Client: The target is a DUF309 domain-containing protein from Ignavibacteria. Its largely helical site mixes exposed nonpolar side chains with acids, bases and amides. How can a minibinder cover the greasy parts while satisfying the polar groups between them?

The target sequence is MFKQIEEGVKLFNEHDFFAAHDFFENLWMNAESSDRLFFQGMLQISVGGYHLLNQNYKGSLSQYKKGTEKLTNYLPDYKGIQLDILLQKIDNIIQDLEIYFSQGKIEITSNKIPKIEKI

The starting binder is MSDDDDDDDDERREAQRELRRELFRVFRIARRIIRALAGDGSVTREDLESFFEAVLGEQEESAPEPGMEELIDEAKERMEDELDIYFPE

Predicted structure:
């Protein structure tokens, strides 16, 4: 289970988000129906990180929201990773981004991007 | 008669897997074209959206099965997300 996603998790944790999204996209295209939302969700949070690093805060917010919404179907843990912790930390970034767009007074930093943790 | 129902379900699943493979084969080709054109700035985001919508429309018309519409929607979402990488706001 974890072995299937291990390379994608490594890429994500290294902040190589473009490569991570490619990895999870390939899994998404070949997935069994039960896993399709999981891989698309992992793909989307990877793209969310990509946009965050490139200061596209609108794209980051959109992708993080889409991805976390899909991944809630797999809580608390799936394929050997701690999704509940991952999603909680991404929700903190989503909150910061929402404050940024409503008020414009908050600094957005990439240092809050969580690592994907093994069980 | 129950055996006939099981055989129909297996044929339906196999047909859906084949349609999914065809859809994603077309998706991969379209993505390569989009990457080539977006990098040069020779076409607009709207042009590429229209191209992909036309390609997906042909796939949906050729296989109007339950579940295919959902796969088309997923592919559309995926392509919109990919275009956002090349045409950031």
């Amino acid at each position: 289970m974890f072995k299937q996603i291990e390379e994608g998790v490594k890429l994500f944790n290294e902040h190589d988000f473009f490569a991570a999204h490619d990895f999870f996209e390939n899994l998404w295209m070949n997935a069994e129906s039960s896993d399709r939302l999981f891989f698309q969700g992992m793909l989307q949070i990877s793209v969310g990180g990509y946009h965050l690093l490139n200061q596209n805060y609108k794209g980051s917010l959109s992708q993080y929201k889409k991805g976390t919404e899909k991944l809630t179907n797999y809580l608390p843990d799936y394929k050997g990773i701690q999704l509940d912790i991952l999603l909680q930390k991404i929700d903190n970034i989503i909150q910061d981004l929402e404050i940024y767009f409503s008020q414009g007074k908050i600094e957005i930093t990439s240092n809050k991007i969580p690592k994907i943790e093994k069980i | 008669m129950s055996d006939d129902d099981d055989d129909d379900d297996d044929e339906r699943r196999e047909a859906q897997r084949e349609l999914r493979r065809e859809l994603f084969r077309v998706f991969r080709i379209a993505r390569r074209i989009i990457r080539a054109l977006a990098g040069d700035g020779s076409v607009t985001r709207e042009d590429l959206e229209s191209f992909f919508e036309a390609v997906l429309g042909e796939q949906e018309e050729s296989a109007p099965e339950p579940g295919m519409e959902e796969l088309i929607d997923e592919a559309k979402e995926r392509m919109e997300d990919e275009l956002d990488i090349y045409f950031p706001e």

Consultant: The binder approaches mainly with helices 1 and 3. All structures and outcomes here are model predictions, untested by experiment. Each step mutates the best design so far and is compared with it.

Client: The first step is R35M/E89P. Binder R35 on helix 1 touches target F18 and pairs with D22, while loop residue E89 pairs with target K58. Is this variant a poorer binder?

Consultant: Yes, it is predicted to be far poorer. Methionine keeps the F18 contact, but proline only grazes target N56 and K58. Neither can form a salt bridge, which probably explains the loss.

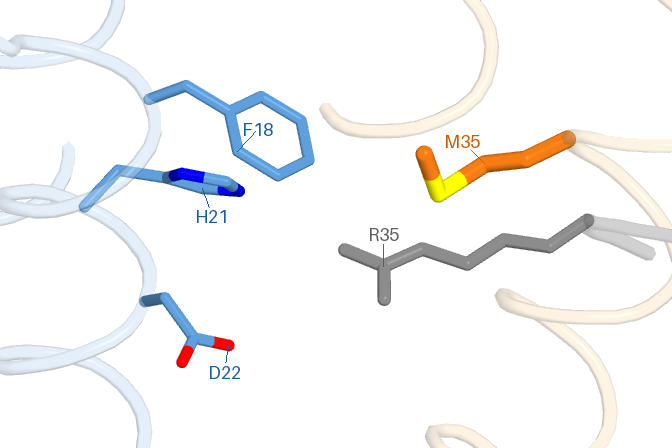
R35M beside target F18, H21 and D22, with the old side chain gray, the new one orange and target residues blue. Each close-up shows one of several predicted models, with close polar atoms joined by dashes; a bond that most other predictions lack is treated as absent in the text.

Client: On helix 3, E74 hydrogen-bonds to target W28 and pairs with R36, while E77 engages target Q44 and K70. Is E74Q/E77D expected to increase affinity?

Consultant: No, a decrease is expected. Both new residues only skim the target. Removing one charge and shortening the other's reach may together loosen this polar patch.

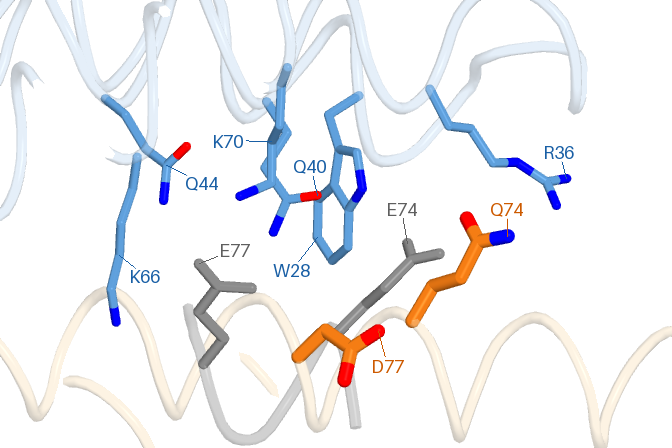
E74Q and E77D with target W28, R36, Q40, Q44, K66 and K70.

Client: R28 on helix 1 lies against target M29, and E74 still meets target W28 and R36. What happens with R28T/E74V?

Consultant: Binding probably deteriorates sharply, and no reliable complex is predicted. Both replacements are short and beta-branched, which could cost reach and helix stability, and valine cannot pair with R36.

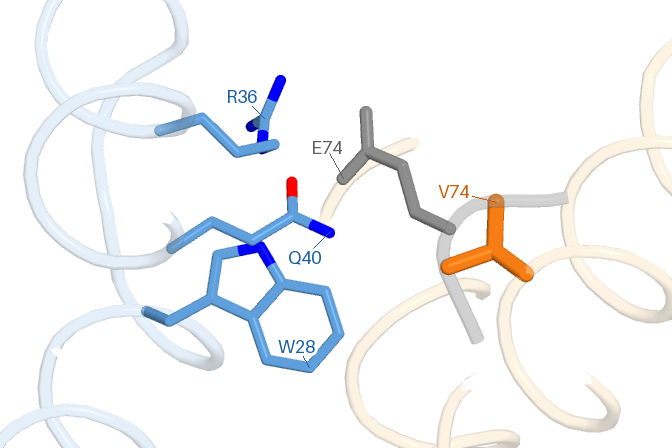
E74V with target W28, R36 and Q40.

Client: R20 on helix 1 sits near the like-charged target R36. R78 on helix 3 touches target W28 and L43 and pairs with E25. Where does R20K/R78L stand?

Consultant: Ahead in predicted binding, so it becomes the best design so far. K20 remains near R36. L78 contacts target E25, W28, Q40 and L43, while binder R35 picks up a salt bridge to E25. Leucine plausibly suits the nonpolar W28 and L43 better than a charged group does, though the lysine may contribute.

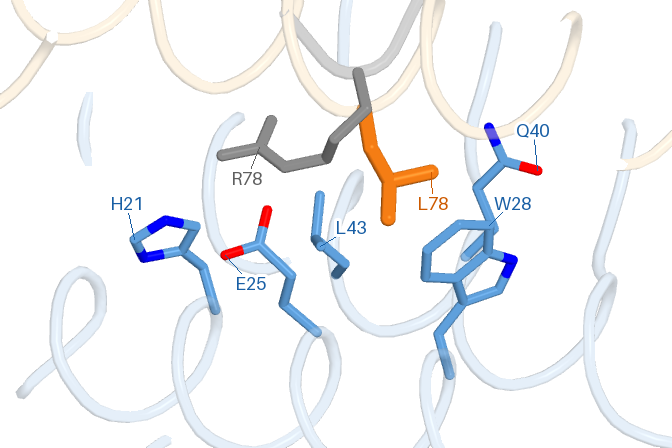
R78L with target H21, E25, W28, Q40 and L43.

Client: Next is L78V/D81F, changing that leucine and helix 3's D81, which hydrogen-bonds to target Q44 and Q63 and pairs with K66. Is this a poorer binder?

Consultant: No, it is predicted to be equivalent and is not kept. Valine loses target L43, while phenylalanine lies against L43, Q44 and Q63. The ring's packing may offset the lost polar bonds.

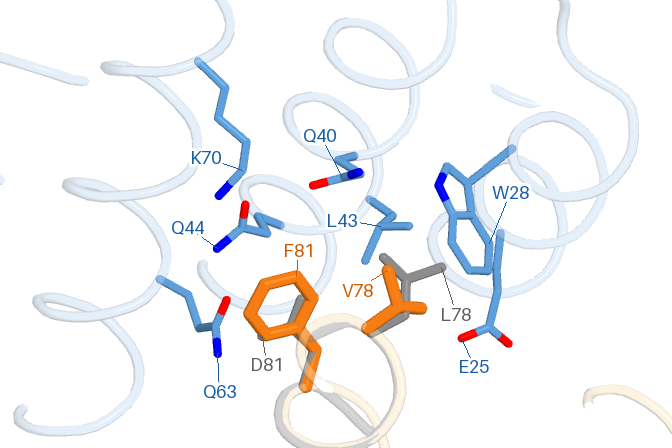
L78V and D81F with target E25, W28, Q40, L43, Q44, Q63 and K70.

Client: E77 now bonds to target Q40, Q44 and K70, and D84 on the same helix to target Q63. Should E77D/D84S increase affinity?

Consultant: Yes, an increase is expected, and both mutations carry forward. D77 keeps Q44 and forms salt bridges with target K66 and K70. S84 hydrogen-bonds to target H51, and binder E70 gains target R36. E77D also appeared in the weaker second step, so its value may depend on its neighbours, or serine may supply the gain.

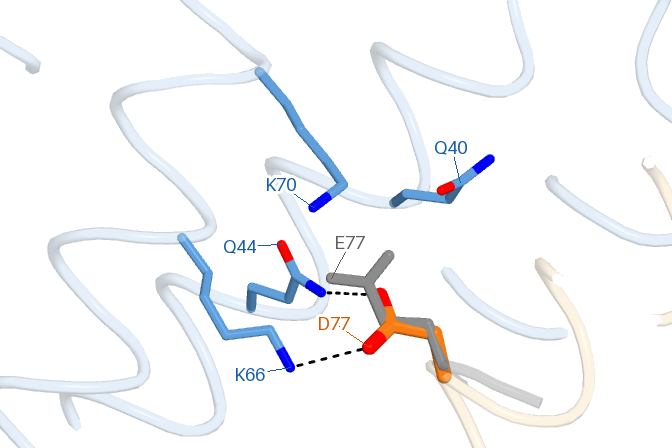
E77D with target Q40, Q44, K66 and K70.

Client: F27 on helix 1 covers target E25, W28 and M29, while D81 engages target L43, Q44, Q63 and K66. What happens with F27Y/D81T?

Consultant: Binding probably stays level, so neither is adopted. Tyrosine adds a hydrogen bond to E25. Threonine keeps the glutamine bonds and reaches target V47, perhaps compensating for the lost K66 salt bridge.

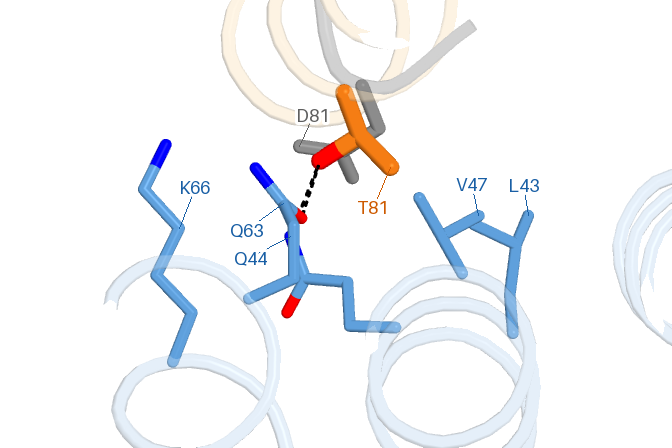
D81T with target L43, Q44, V47, Q63 and K66.

Client: A75 on helix 3 rests against target W28, and S84 bonds to target H51. Where does A75L/S84G stand?

Consultant: Far behind in the predictions, without a dependable binding arrangement. Leucine may crowd W28, while glycine removes the hydroxyl and tends to destabilize helices. Either could be responsible.

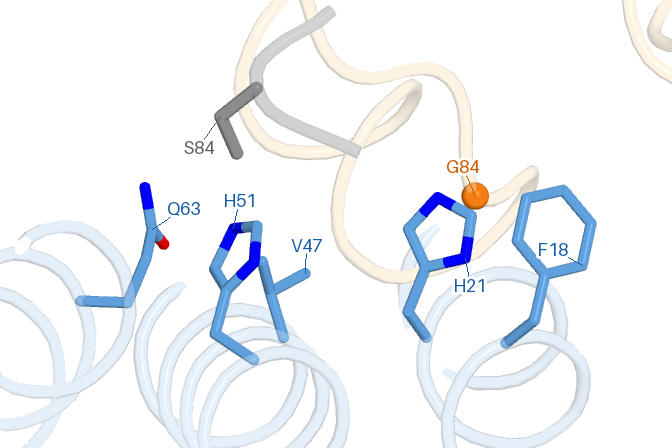
S84G, overlaid on the earlier design's pose, with target F18, H21, V47, H51 and Q63.

Client: L71 on helix 3 touches target R36, and L78 touches target W28, Q40 and L43. Is L71I/L78Q a poorer binder?

Consultant: Yes, much poorer by prediction. I71 retains its contact and Q78 hydrogen-bonds to target E25, but binder E70 loses R36 and E74 loses Q40. A polar amide probably suits the W28 and L43 surface badly, although branching at 71 could also matter.

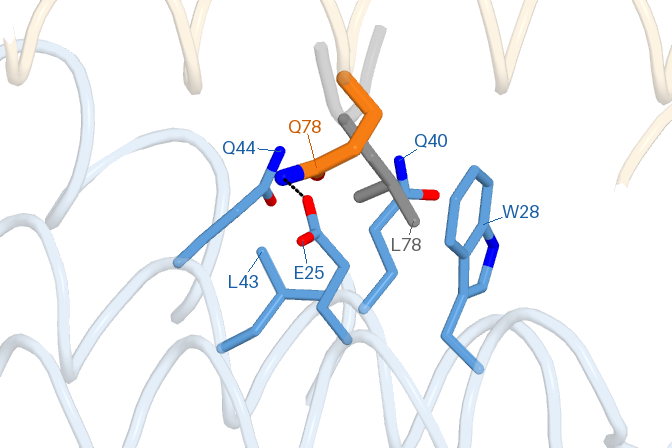
L78Q with target E25, W28, Q40, L43 and Q44.

Client: R31 and R35 on helix 1 each pair with target D22 and E25. Is R31Y/R35W expected to raise affinity?

Consultant: No, a large decrease is expected, and the binder cannot be placed with confidence. Bulky neutral rings presumably leave this acidic patch without charge partners.

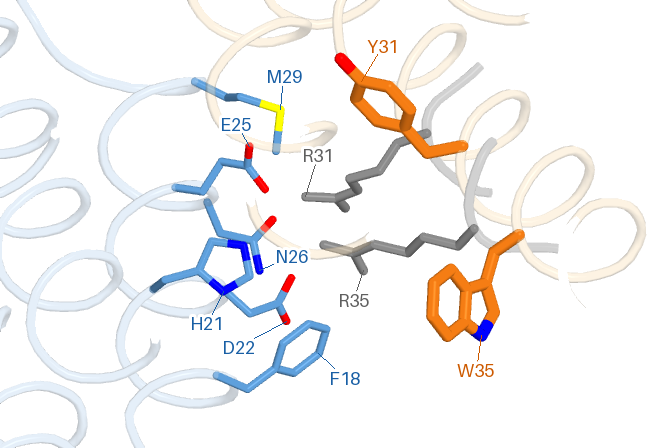
R31Y and R35W with target F18, H21, D22, E25, N26 and M29.

Client: A75 adjoins target W28, and I85 on helix 3 nestles among target F18, V47 and Y50. What happens with A75I/I85N?

Consultant: Binding probably deteriorates greatly, again with no trustworthy complex. Isoleucine may be too large beside W28, echoing leucine there, and asparagine brings polarity to a hydrophobic cluster.

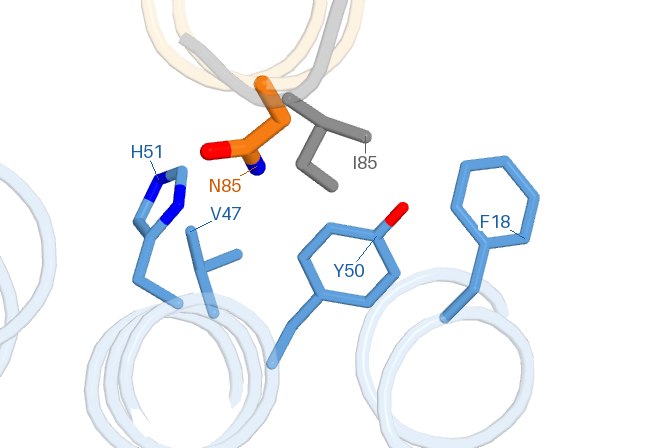
I85N, overlaid on the earlier design's pose, with target F18, V47, Y50 and H51.

Client: D81 has its network with target Q44, Q63 and K66, and loop residue P88 touches target N56. Where does D81N/P88H stand?

Consultant: Far behind, as modelled. N81 keeps target L43 and Q63 but loses Q44 and K66, and histidine only brushes N56. Other neutral residues at 81 were tolerated, so charge alone is an unlikely explanation. Losing Q44 or proline's rigidity may matter more.

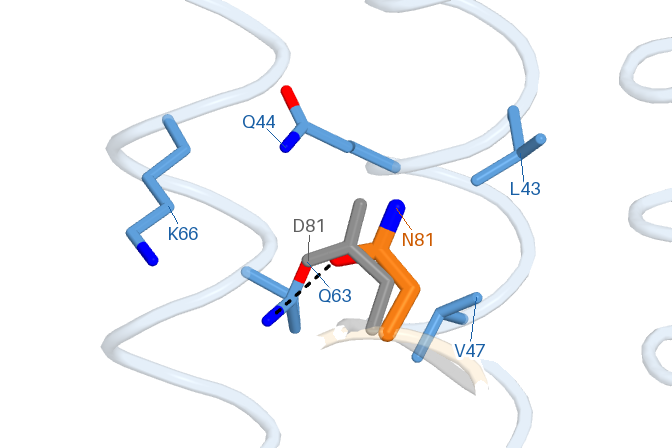
D81N with target L43, Q44, V47, Q63 and K66.

Client: E74 now engages target W28, R36 and Q40, and D81 keeps that same network. Is E74Q/D81T a poorer binder?

Consultant: Yes, it is predicted to be poorer. T81 preserves the bonds to target Q44 and Q63, but Q74 retains only Q40. Since D81T was tolerated alongside F27Y, suspicion falls on losing the acid that holds W28 and R36.

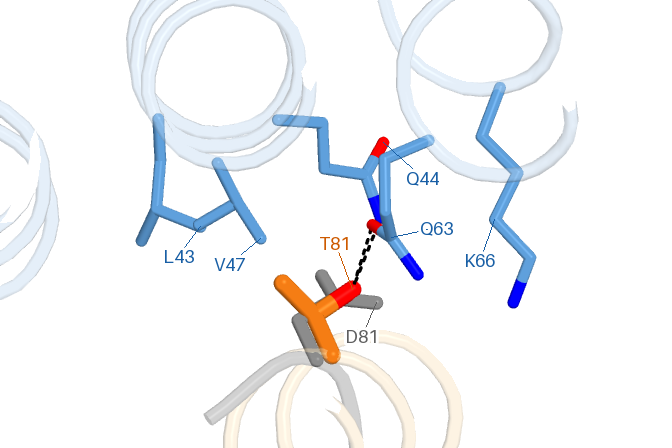
D81T with target L43, Q44, V47, Q63 and K66.

Client: E74P/I85V changes that glutamate and the isoleucine facing target F18, V47 and Y50. Is an increase in affinity expected?

Consultant: No, a steep decrease is expected. Valine keeps the same partners, but proline touches only target W28, and binder F27 loses W28 and M29. Proline removes the charge and probably distorts helix 3, though valine is not cleared.

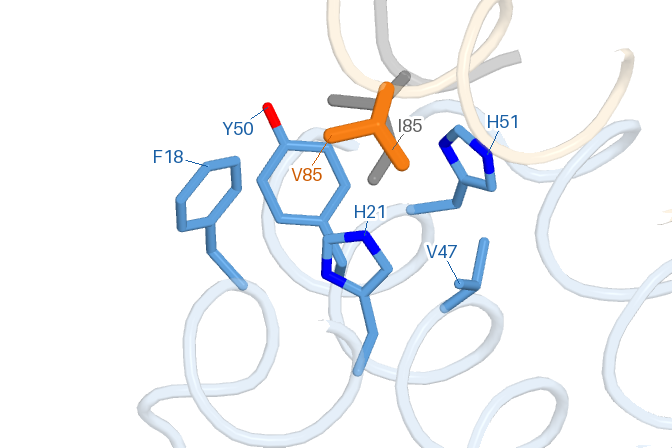
I85V with target F18, H21, V47, Y50 and H51.

Client: F24 on helix 1 covers target W28 and M29, and I85 sits in its hydrophobic cluster. What happens with F24K/I85V?

Consultant: Binding probably deteriorates badly. Lysine hydrogen-bonds to the M29 backbone but gives up W28, and binder R31 loses target D22. The missing aromatic cover is a plausible cause. Valine again keeps its partners, but may fill the space less well.

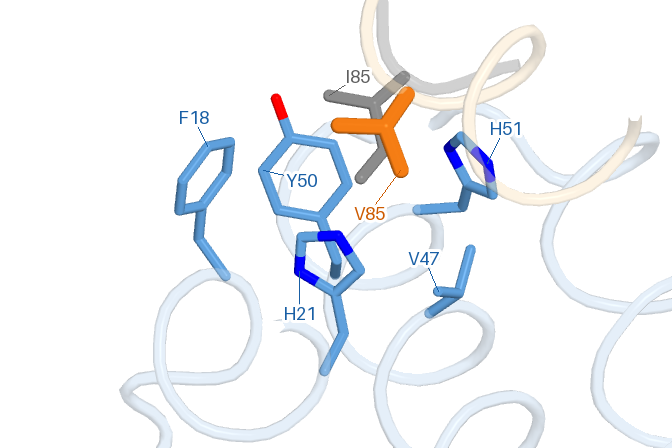
I85V with target F18, H21, V47, Y50 and H51.

Client: D81 bonds to target Q44, Q63 and K66, and I85 contacts target F18, V47 and Y50. Where does D81Y/I85L stand?

Consultant: Far behind in predicted binding. Tyrosine holds L43 and Q44 but loses Q63 and K66, while leucine adds target H21. Binder A75 loses W28, and D77 loses Q44 and K66. The new shapes may displace helix 3, although bulk at 81 was tolerated with F81 and V78.

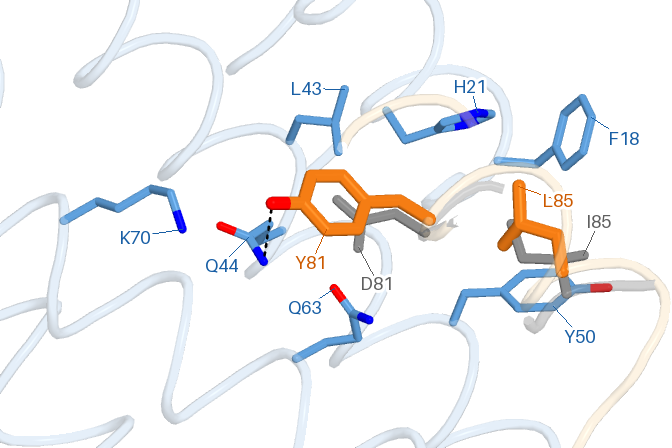
D81Y and I85L with target F18, H21, L43, Q44, Y50, Q63 and K70.

Client: R35 pairs with target D22 and E25, and E74 with target R36. Is R35D/E74K a poorer binder?

Consultant: Yes, it is predicted to be far poorer, with no credible complex. Each reversal puts like charges face to face, so repulsion is the likely reason.

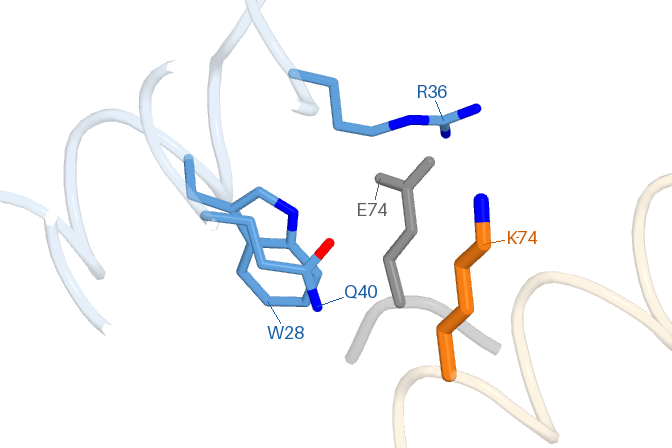
E74K with target W28, R36 and Q40.

Client: Which design comes out best overall?

Consultant: The one from step six, carrying R20K/E77D/R78L/D84S. It is predicted to bind far better than the start, with a confidently modelled interface.

Its sequence is MSDDDDDDDDERREAQRELKRELFRVFRIARRIIRALAGDGSVTREDLESFFEAVLGEQEESAPEPGMEELIDEAKDLMEDELSIYFPE

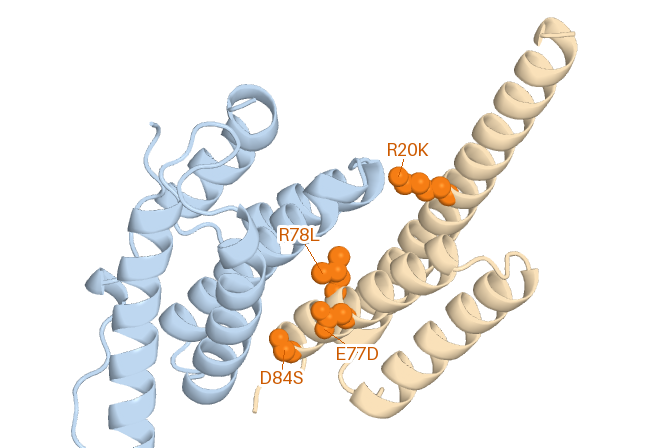
The final complex, with the target pale blue, the binder pale orange and side chains that differ from the start as orange spheres.

Client: What does this target want from a binder?

Consultant: The predictions favor nonpolar cover bordered by matched charges. Target W28 and M29 suit aromatic residues at binder positions 24 and 27. Target W28 and L43 suit leucine at 78, with a small alanine at 75, and the F18, V47 and Y50 cluster suits isoleucine at 85.

Around these, they favor arginines at binder 31 and 35 for target D22 and E25, and glutamate at 74 for target W28, R36 and Q40. Aspartate at 77, facing target K66 and K70, does well together with serine at 84, facing H51. Position 81 is more permissive, with every tolerated residue contacting both target Q44 and Q63.

They argue against removing or reversing the charges at 31, 35 and 74, enlarging 75, making 24, 78 or 85 polar, and putting proline or glycine into helix 3. Because the mutations came in pairs, each single-position preference remains an inference.